# Tuning a nanobody against a MoaD/ThiS family protein

The target, a MoaD/ThiS family protein from the Burkholderia cepacia complex: MLIKMPTVIFPRQLRQFTAGNAKHETKTTAFRTILDEIFALYPGLVGPVALPNGEIQPFIGIFVSGRRVSSEDMSTLSIASDAEVAIISAVAGG

The starting binder, a 114-residue nanobody: QVQLQESGGGLVQAGGSLRLSCAASGSVSSLAVMGWYRQAPGKQREFVAISYGGNTIYAGSVKGRFTISRDNAKNTVYLQMNSLEPEDTAVYYCNVVQSYRSYWGQGTQVTVSA

The predicted pose of the binder on its target:
């Protein structure tokens, strides 16, 4: 099947938690499930990306095709199958 | 809040089979990611398999031998482990990820003797 699914792009400072992978092609277009998918695949990402209460860390930005996703949209957003989901960290890693 | 209880671990000879179960209590969506990890003594916890939304992903070392399945009505995920090898010996942990929160069981021991 050649249907493209969304791609998650990991910042360099998080790649220690993704086995060095810079990107991951998701199995879903539902945004709330995309993050759960990567947390299940790479459980070390949970602390660096999310708070214990399930909110995203304040120094982490999540962008879908260049547009920042607000906290209010995270549970309901559905994204295009060719979208890129960029995780951006304001914490200096190099 | 989600609480997880694994069962089905035990001692088995190489070539044998075991079926692990993990029952989740609390509110678990059919969209939650449910899966299995394992940790052998002195080693890092290792991904085994996940299931969500009709999708499955397996670690290469278990592909073809292990099958994850799920009963959403019972909030239960299963791991059928066939053709077991001594290298599969580990504590197997159930994992559920939902709404950016990760939940872990206490683990069940699987021991495969030569």
């Amino acid at each position: 099947m050649l249907i493209k699914m969304p791609t998650v792009i990991f910042p360099r400072q998080l790649r220690q938690f993704t086995a060095g992978n810079a990107k991951h092609e998701t199995k879903t277009t539902a945004f709330r499930t995309i993050l759960d998918e990567i947390f299940a695949l790479y459980p070390g990402l949970v602390g660096p990306v999310a708070l214990p209460n399930g909110e995203i860390q304040p120094f982490i930005g999540i962008f879908v095709s260049g547009r920042r996703v607000s906290s209010e949209d995270m549970s309901t957003l559905s994204i295009a199958s060719d979208a890129e989901v960029a995780i951006i960290s304001a914490v200096a890693g190099g | 809040q989600v609480q997880l209880q694994e069962s089905g671990g035990g001692l088995v000879q190489a070539g044998g089979s075991l079926r692990l179960s993990c029952a989740a209590s609390g509110s678990v969506s059919s969209l939650a990611v449910m899966g299995w990890y394992r940790q052998a003594p002195g080693k890092q916890r290792e991904f085994v398999a996940i299931s969500y939304g009709g999708n499955t992903i397996y670690a290469g070392s278990v592909k073809g031998r292990f099958t994850i399945s799920r009963d959403n009505a019972k909030n239960t995920v299963y791991l059928q482990m066939n053709s077991l090898e001594p290298e599969d010996t580990a504590v197997y942990y159930c994992n559920v990820v939902q709404s950016y929160r990760s939940y872990w069981g206490q683990g069940t021991q699987v021991t495969v003797s030569a």

The site centers on a target helix carrying R32, D36, F39, A40 and L41, flanked by loops around K27 and G54. Numbering runs sequentially along each chain, without an antibody scheme, and all mutations are in the binder. Every structure and binding verdict here comes from computation, not experiment.

## Round 1

Q: Binder I57 (CDR2) rests on target K27 and L41, while R101 (CDR3) meets the target's P52–G54 loop. Are I57L and R101Q together a help, a hindrance or neither?

A: A predicted hindrance. The variant finds no reliable placement, so contacts cannot tell us why.

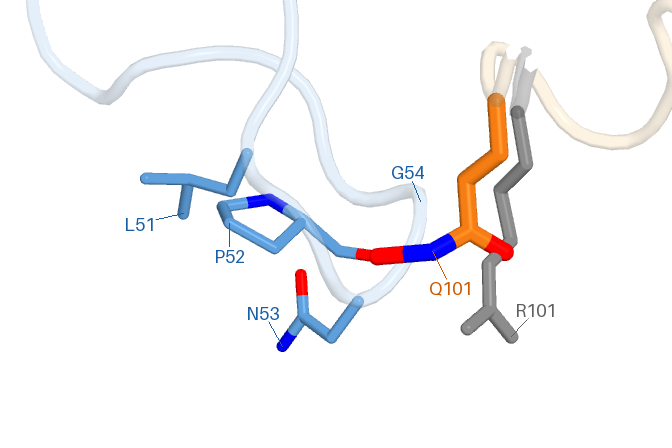
R101Q beside target L51–G54, with old side chains gray, new ones orange and the target blue. Each close-up shows one of several predicted models, with close polar atoms joined by dashes; the description keeps to bonds found in a majority of the models.

## Round 2

Q: In CDR2, I50 touches target A40 and L41, and Y52 hydrogen-bonds to target E37. In CDR3, Y100 lies against target L35, F39 and M74. What do I50W, Y52L and Y100E do?

A: They loosen the predicted interaction greatly, leaving no convincing pose. Placing a charge among hydrophobic residues is one suspect.

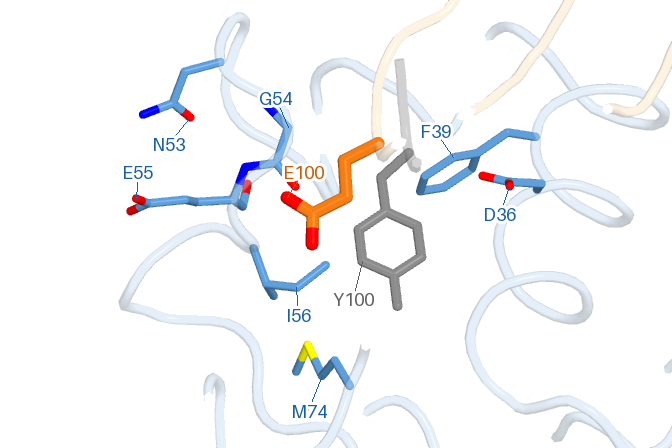
Y100E overlaid on the earlier pose, near target D36, F39 and M74.

## Round 3

Q: Binder N55 (CDR2) hydrogen-bonds to the backbone of target K27. With N55R, is binding predicted to drop?

A: Yes, sharply, and docking becomes uncertain. The arginine may repel that positively charged lysine.

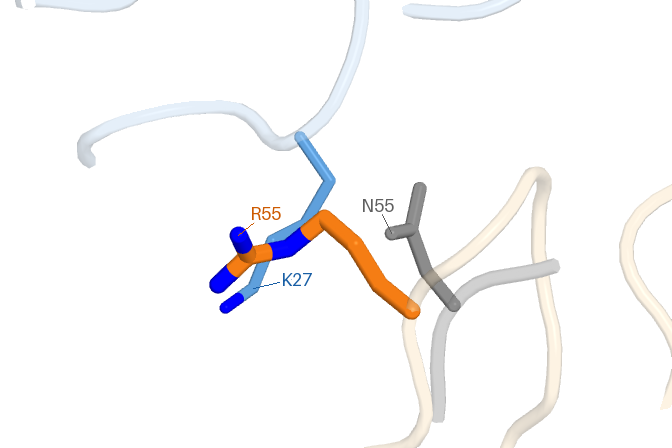
N55R overlaid on the earlier pose, beside target K27.

## Round 4

Q: Binder I57 touches target L41, Y100 touches F39, and R101 touches N53. What's the verdict on I57S, Y100W and R101Y?

A: A major predicted hindrance, with no dependable pose. Two bulky new rings might crowd CDR3, though no mutation is isolated.

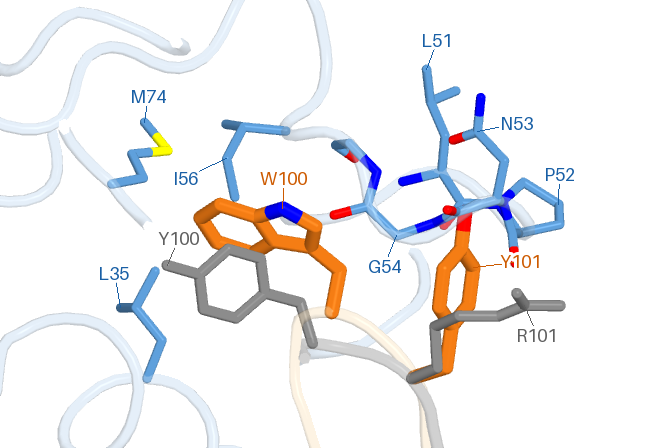
Y100W and R101Y overlaid on the earlier pose, near target L35, N53 and M74.

## Round 5

Q: Binder Y100 sits among target R32, L35, F39, G54 and M74, hydrogen-bonding to M74's backbone. How does Y100L affect the interaction?

A: It tightens it in the model and becomes the running best. Leucine gives up target M74, gains I56 and keeps the backbone bond to D36. Binder R101 also loses its bond to target P52. This largely hydrophobic pocket may value fit over a hydroxyl.

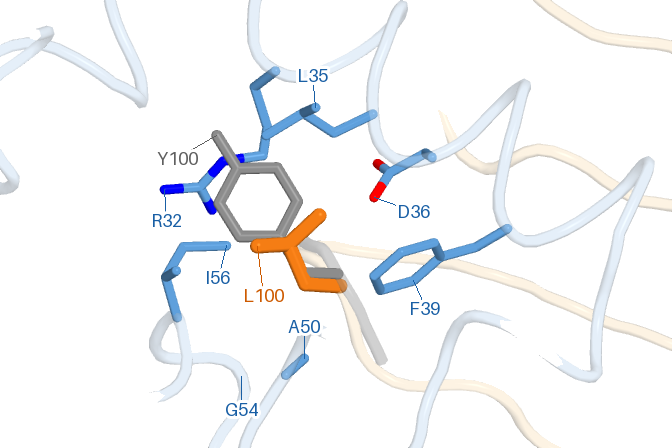
Y100L among target L35, F39 and I56.

## Round 6

Q: Binder I50 covers target A40 and L41. Would I50A lower predicted binding?

A: Yes, severely, and the complex cannot be placed with confidence. Alanine probably leaves a gap over this greasy patch.

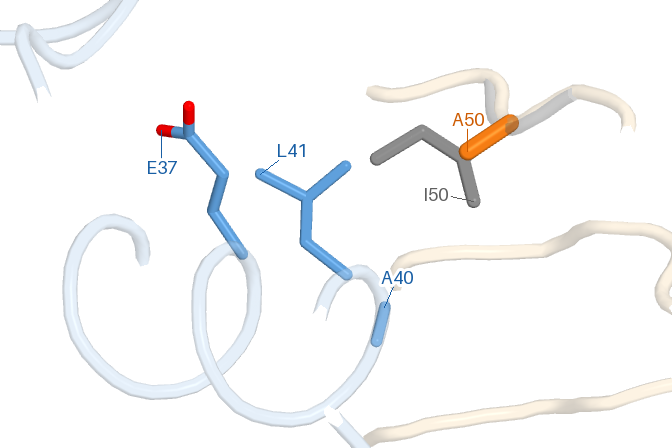
I50A overlaid on the earlier pose, near target E37, A40 and L41.

## Round 7

Q: Binder V33 (CDR1) and V97 (CDR3) both press on target D36 and A40, and N55 touches K27. Do V33H, N55Y and V97L help or hinder?

A: They hinder badly in the prediction, which settles on no clear pose. The helix may leave little room beyond valine.

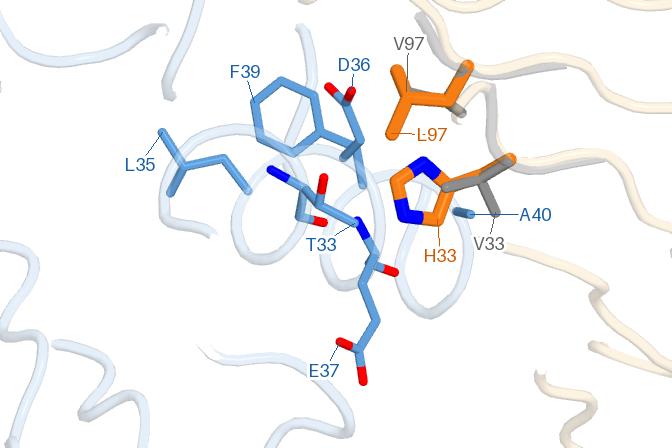
V33H and V97L overlaid on the earlier pose, against target D36, F39 and A40.

## Round 8

Q: Binder G53 (CDR2) has no steady contact, S99 (CDR3) bonds to target D36 through its backbone, and L100 occupies the pocket. What comes of G53D, S99H and L100F?

A: A tighter predicted interaction, and all three enter the running best. D53 hydrogen-bonds to target T28, and H99 packs against and bonds to target R32. F100 keeps leucine's contacts and regains target M74. Any of these could contribute.

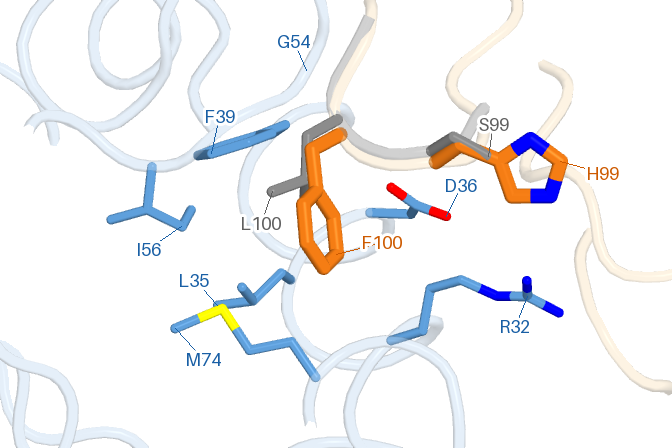
L100F and S99H near target R32, F39 and M74.

## Round 9

Q: Binder Y52 spans target K27, T33 and E37, hydrogen-bonding to E37. Is Y52Q expected to weaken binding?

A: Yes. Glutamine bonds only to target T33's backbone, and binder D53 and H99 lose their side-chain hydrogen bonds. The ring probably supplies a broad surface that steadies nearby contacts.

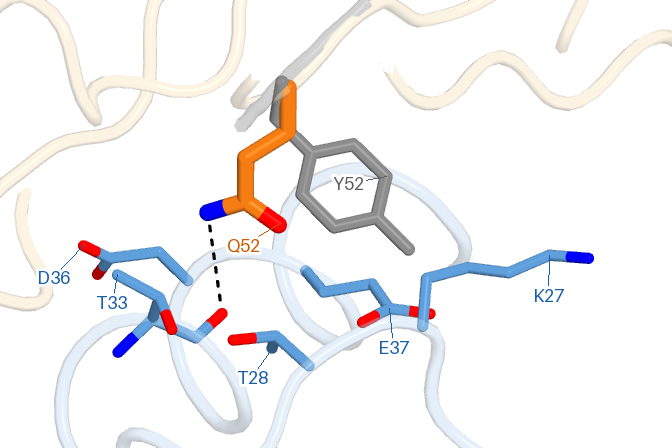
Y52Q near target K27, T33 and E37.

## Round 10

Q: Binder R101 lies along target N53 and G54. Is R101A a help, a hindrance or neither?

A: A predicted hindrance. Alanine only grazes the loop, suggesting that reach matters here.

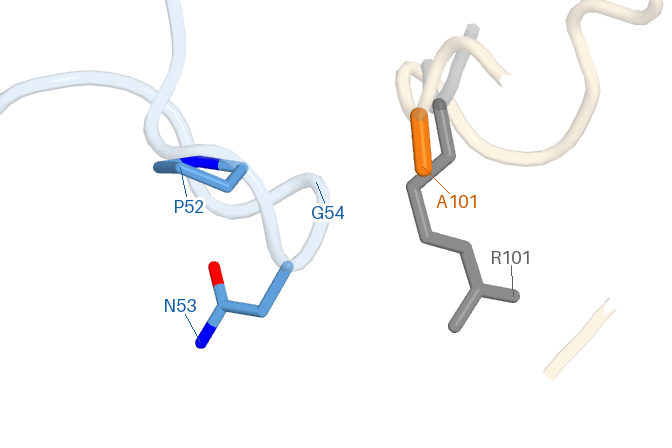
R101A beside target P52, N53 and G54.

## Round 11

Q: Binder N55 contacts target K27, H99 contacts R32, and R101 contacts N53 and G54. What do N55W, H99Y and R101Q do?

A: They loosen the modelled interaction. All three keep their partners, and Q101 adds a bond to target P52's backbone, but binder D53 loses its bond to target T28. The contacts offer no clear explanation.

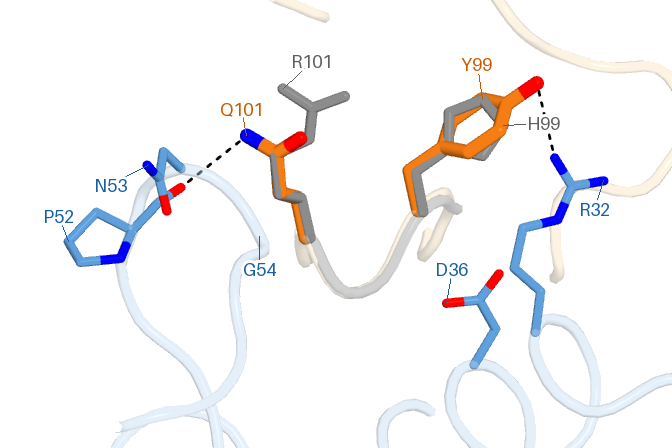
H99Y and R101Q near target R32, D36 and P52–G54.

## Round 12

Q: Binder I57 leans on target K27 and L41. Given I57T, does predicted binding drop?

A: No, it stays about level, and the running best keeps isoleucine. Threonine merely brushes target K27, but binder V33, Y52 and D53 gain contacts that may compensate.

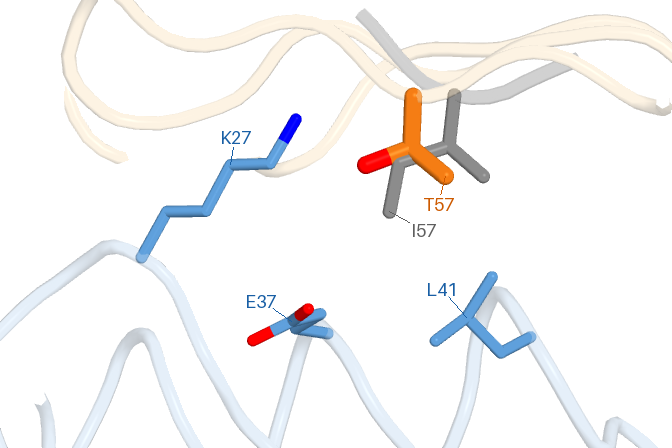
I57T near target K27, E37 and L41.

## Round 13

Q: Binder Q98 (CDR3) hardly reaches target D36. What's the verdict on Q98Y?

A: A predicted help, and the new running best. Tyrosine packs against target R32, plausibly because aromatic rings pair well with arginine's flat, charged tip. Binder T56 gains a backbone bond to target K27, while H99 loses its R32 bond and picks up target S75.

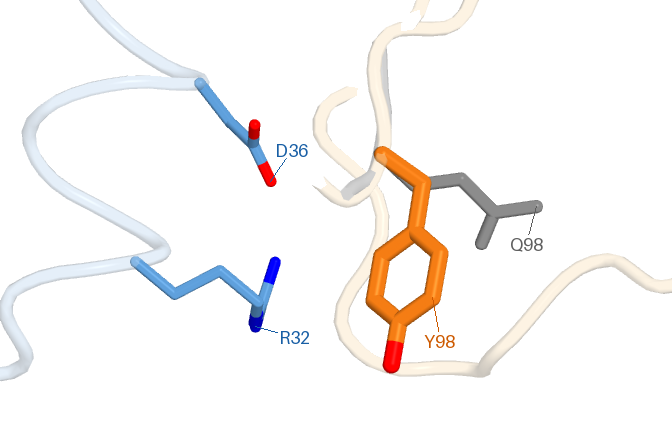
Q98Y beside target R32 and D36.

## Round 14

Q: Binder Y98 rests on target R32, and F100 fills the pocket by target F39. How do Y98W and F100R change the interaction?

A: They are predicted to loosen it. W98 scarcely meets target R32, and R100 loses R32 and I56 while bonding to G54's backbone. Lost packing or charge in the pocket could be responsible.

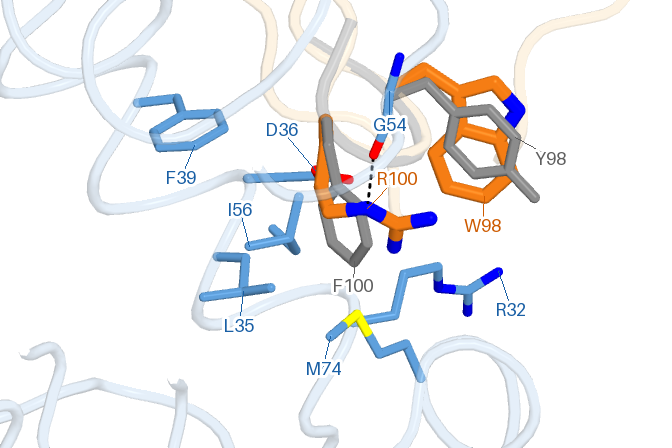
F100R and Y98W near target R32, F39 and G54.

## Round 15

Q: Binder L31 (CDR1) makes a backbone bond to target R32, Y52 bonds to E37, and F100 sits against F39. Would L31R, Y52E and F100W reduce predicted binding?

A: Yes, steeply, with no trustworthy pose. Two of them put like charges near those partners, and tryptophan may overfill the pocket.

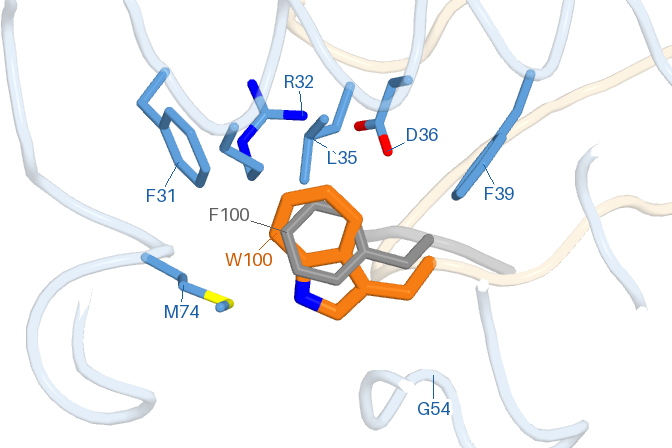
F100W overlaid on the earlier pose, among target L35, F39 and M74.

## Round 16

Q: Binder N55 bonds to target K27, N95 at the base of CDR3 skims A40, and F100 holds the pocket. Do N55L, N95F and F100Y help or hinder?

A: They hinder, in the model. F95 gains packing on target A40, but L55 loses the K27 bond and Y100 loses target R32, G54 and M74. The losses probably outweigh the gain.

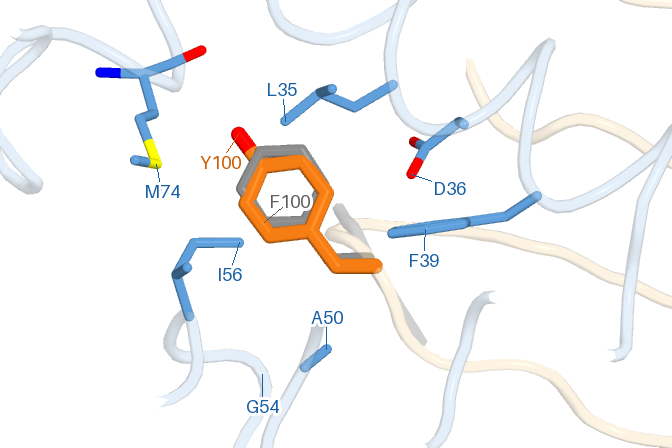
F100Y among target L35, D36, F39 and I56.

## Round 17

Q: Binder R101 lies on target N53 and G54, bonding to N53's backbone. What does R101N do?

A: It loosens the predicted interaction greatly. Asparagine makes only glancing contact with the loop, again pointing to reach. The contacts don't explain why the penalty exceeds alanine's.

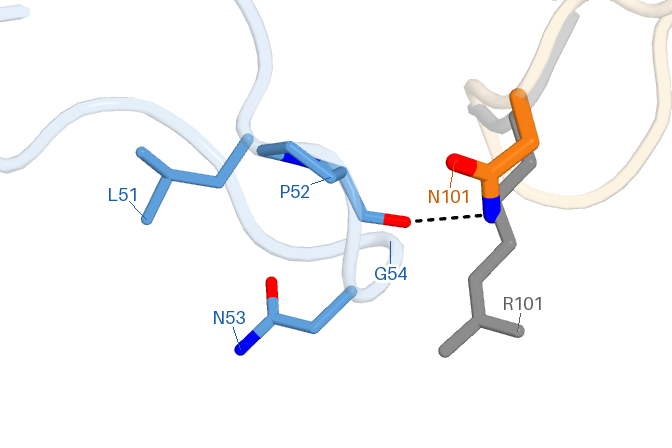
R101N beside target L51–G54.

## Round 18

Q: Binder L31 bonds to target R32 through its backbone, and D53 bonds to target T28. With L31S and D53E, is binding predicted to drop?

A: No, it's predicted to rise, and both are kept. S31 adds a side-chain bond to target R32, and the longer E53 bonds to both target T28 and T33. Either or both may explain the gain.

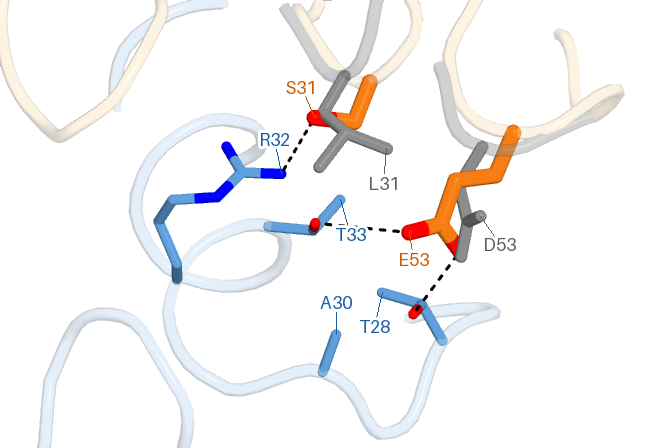
D53E and L31S near target T28, R32 and T33.

## What this target wants

The best design comes from round 18 and carries L31S, G53E, Q98Y, S99H and Y100F. It has a confidently modelled interface and far better predicted binding than the start.

Its sequence: QVQLQESGGGLVQAGGSLRLSCAASGSVSSSAVMGWYRQAPGKQREFVAISYEGNTIYAGSVKGRFTISRDNAKNTVYLQMNSLEPEDTAVYYCNVVYHFRSYWGQGTQVTVSA

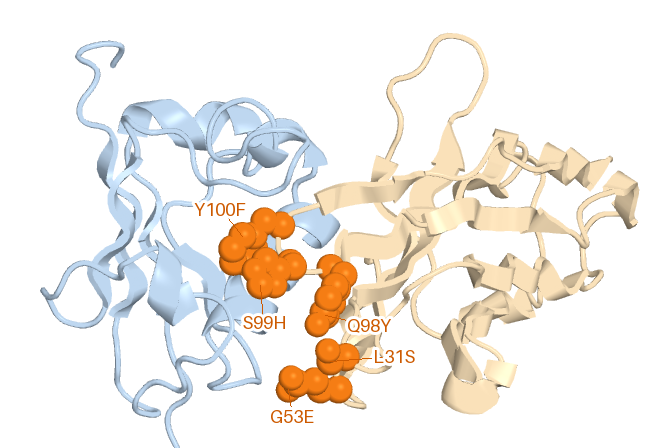
The final complex, with target pale blue, binder pale orange and side chains that differ from the start as orange spheres.

The predictions favor a hydrophobic core. Binder position 100 suits leucine or phenylalanine in the pocket by target L35, F39 and I56, and I50 should cover target A40 and L41. Binder V33 and V97 and framework residues Y37, F47 and W104 complete this surface, though none was tested alone.

Around the core, they favor binder Y52 across target T33 and E37, Y98 against target R32, and the long R101 on the target's N53 loop. Binder S31, E53 and H99 add contacts, but each arrived alongside other mutations. Position 57 tolerates threonine.

They argue against shrinking binder I50, Y52 or R101, and against arginine at 55 beside target K27. Charge or tryptophan at 100 also looks unfavorable, though that evidence comes only from combined mutations.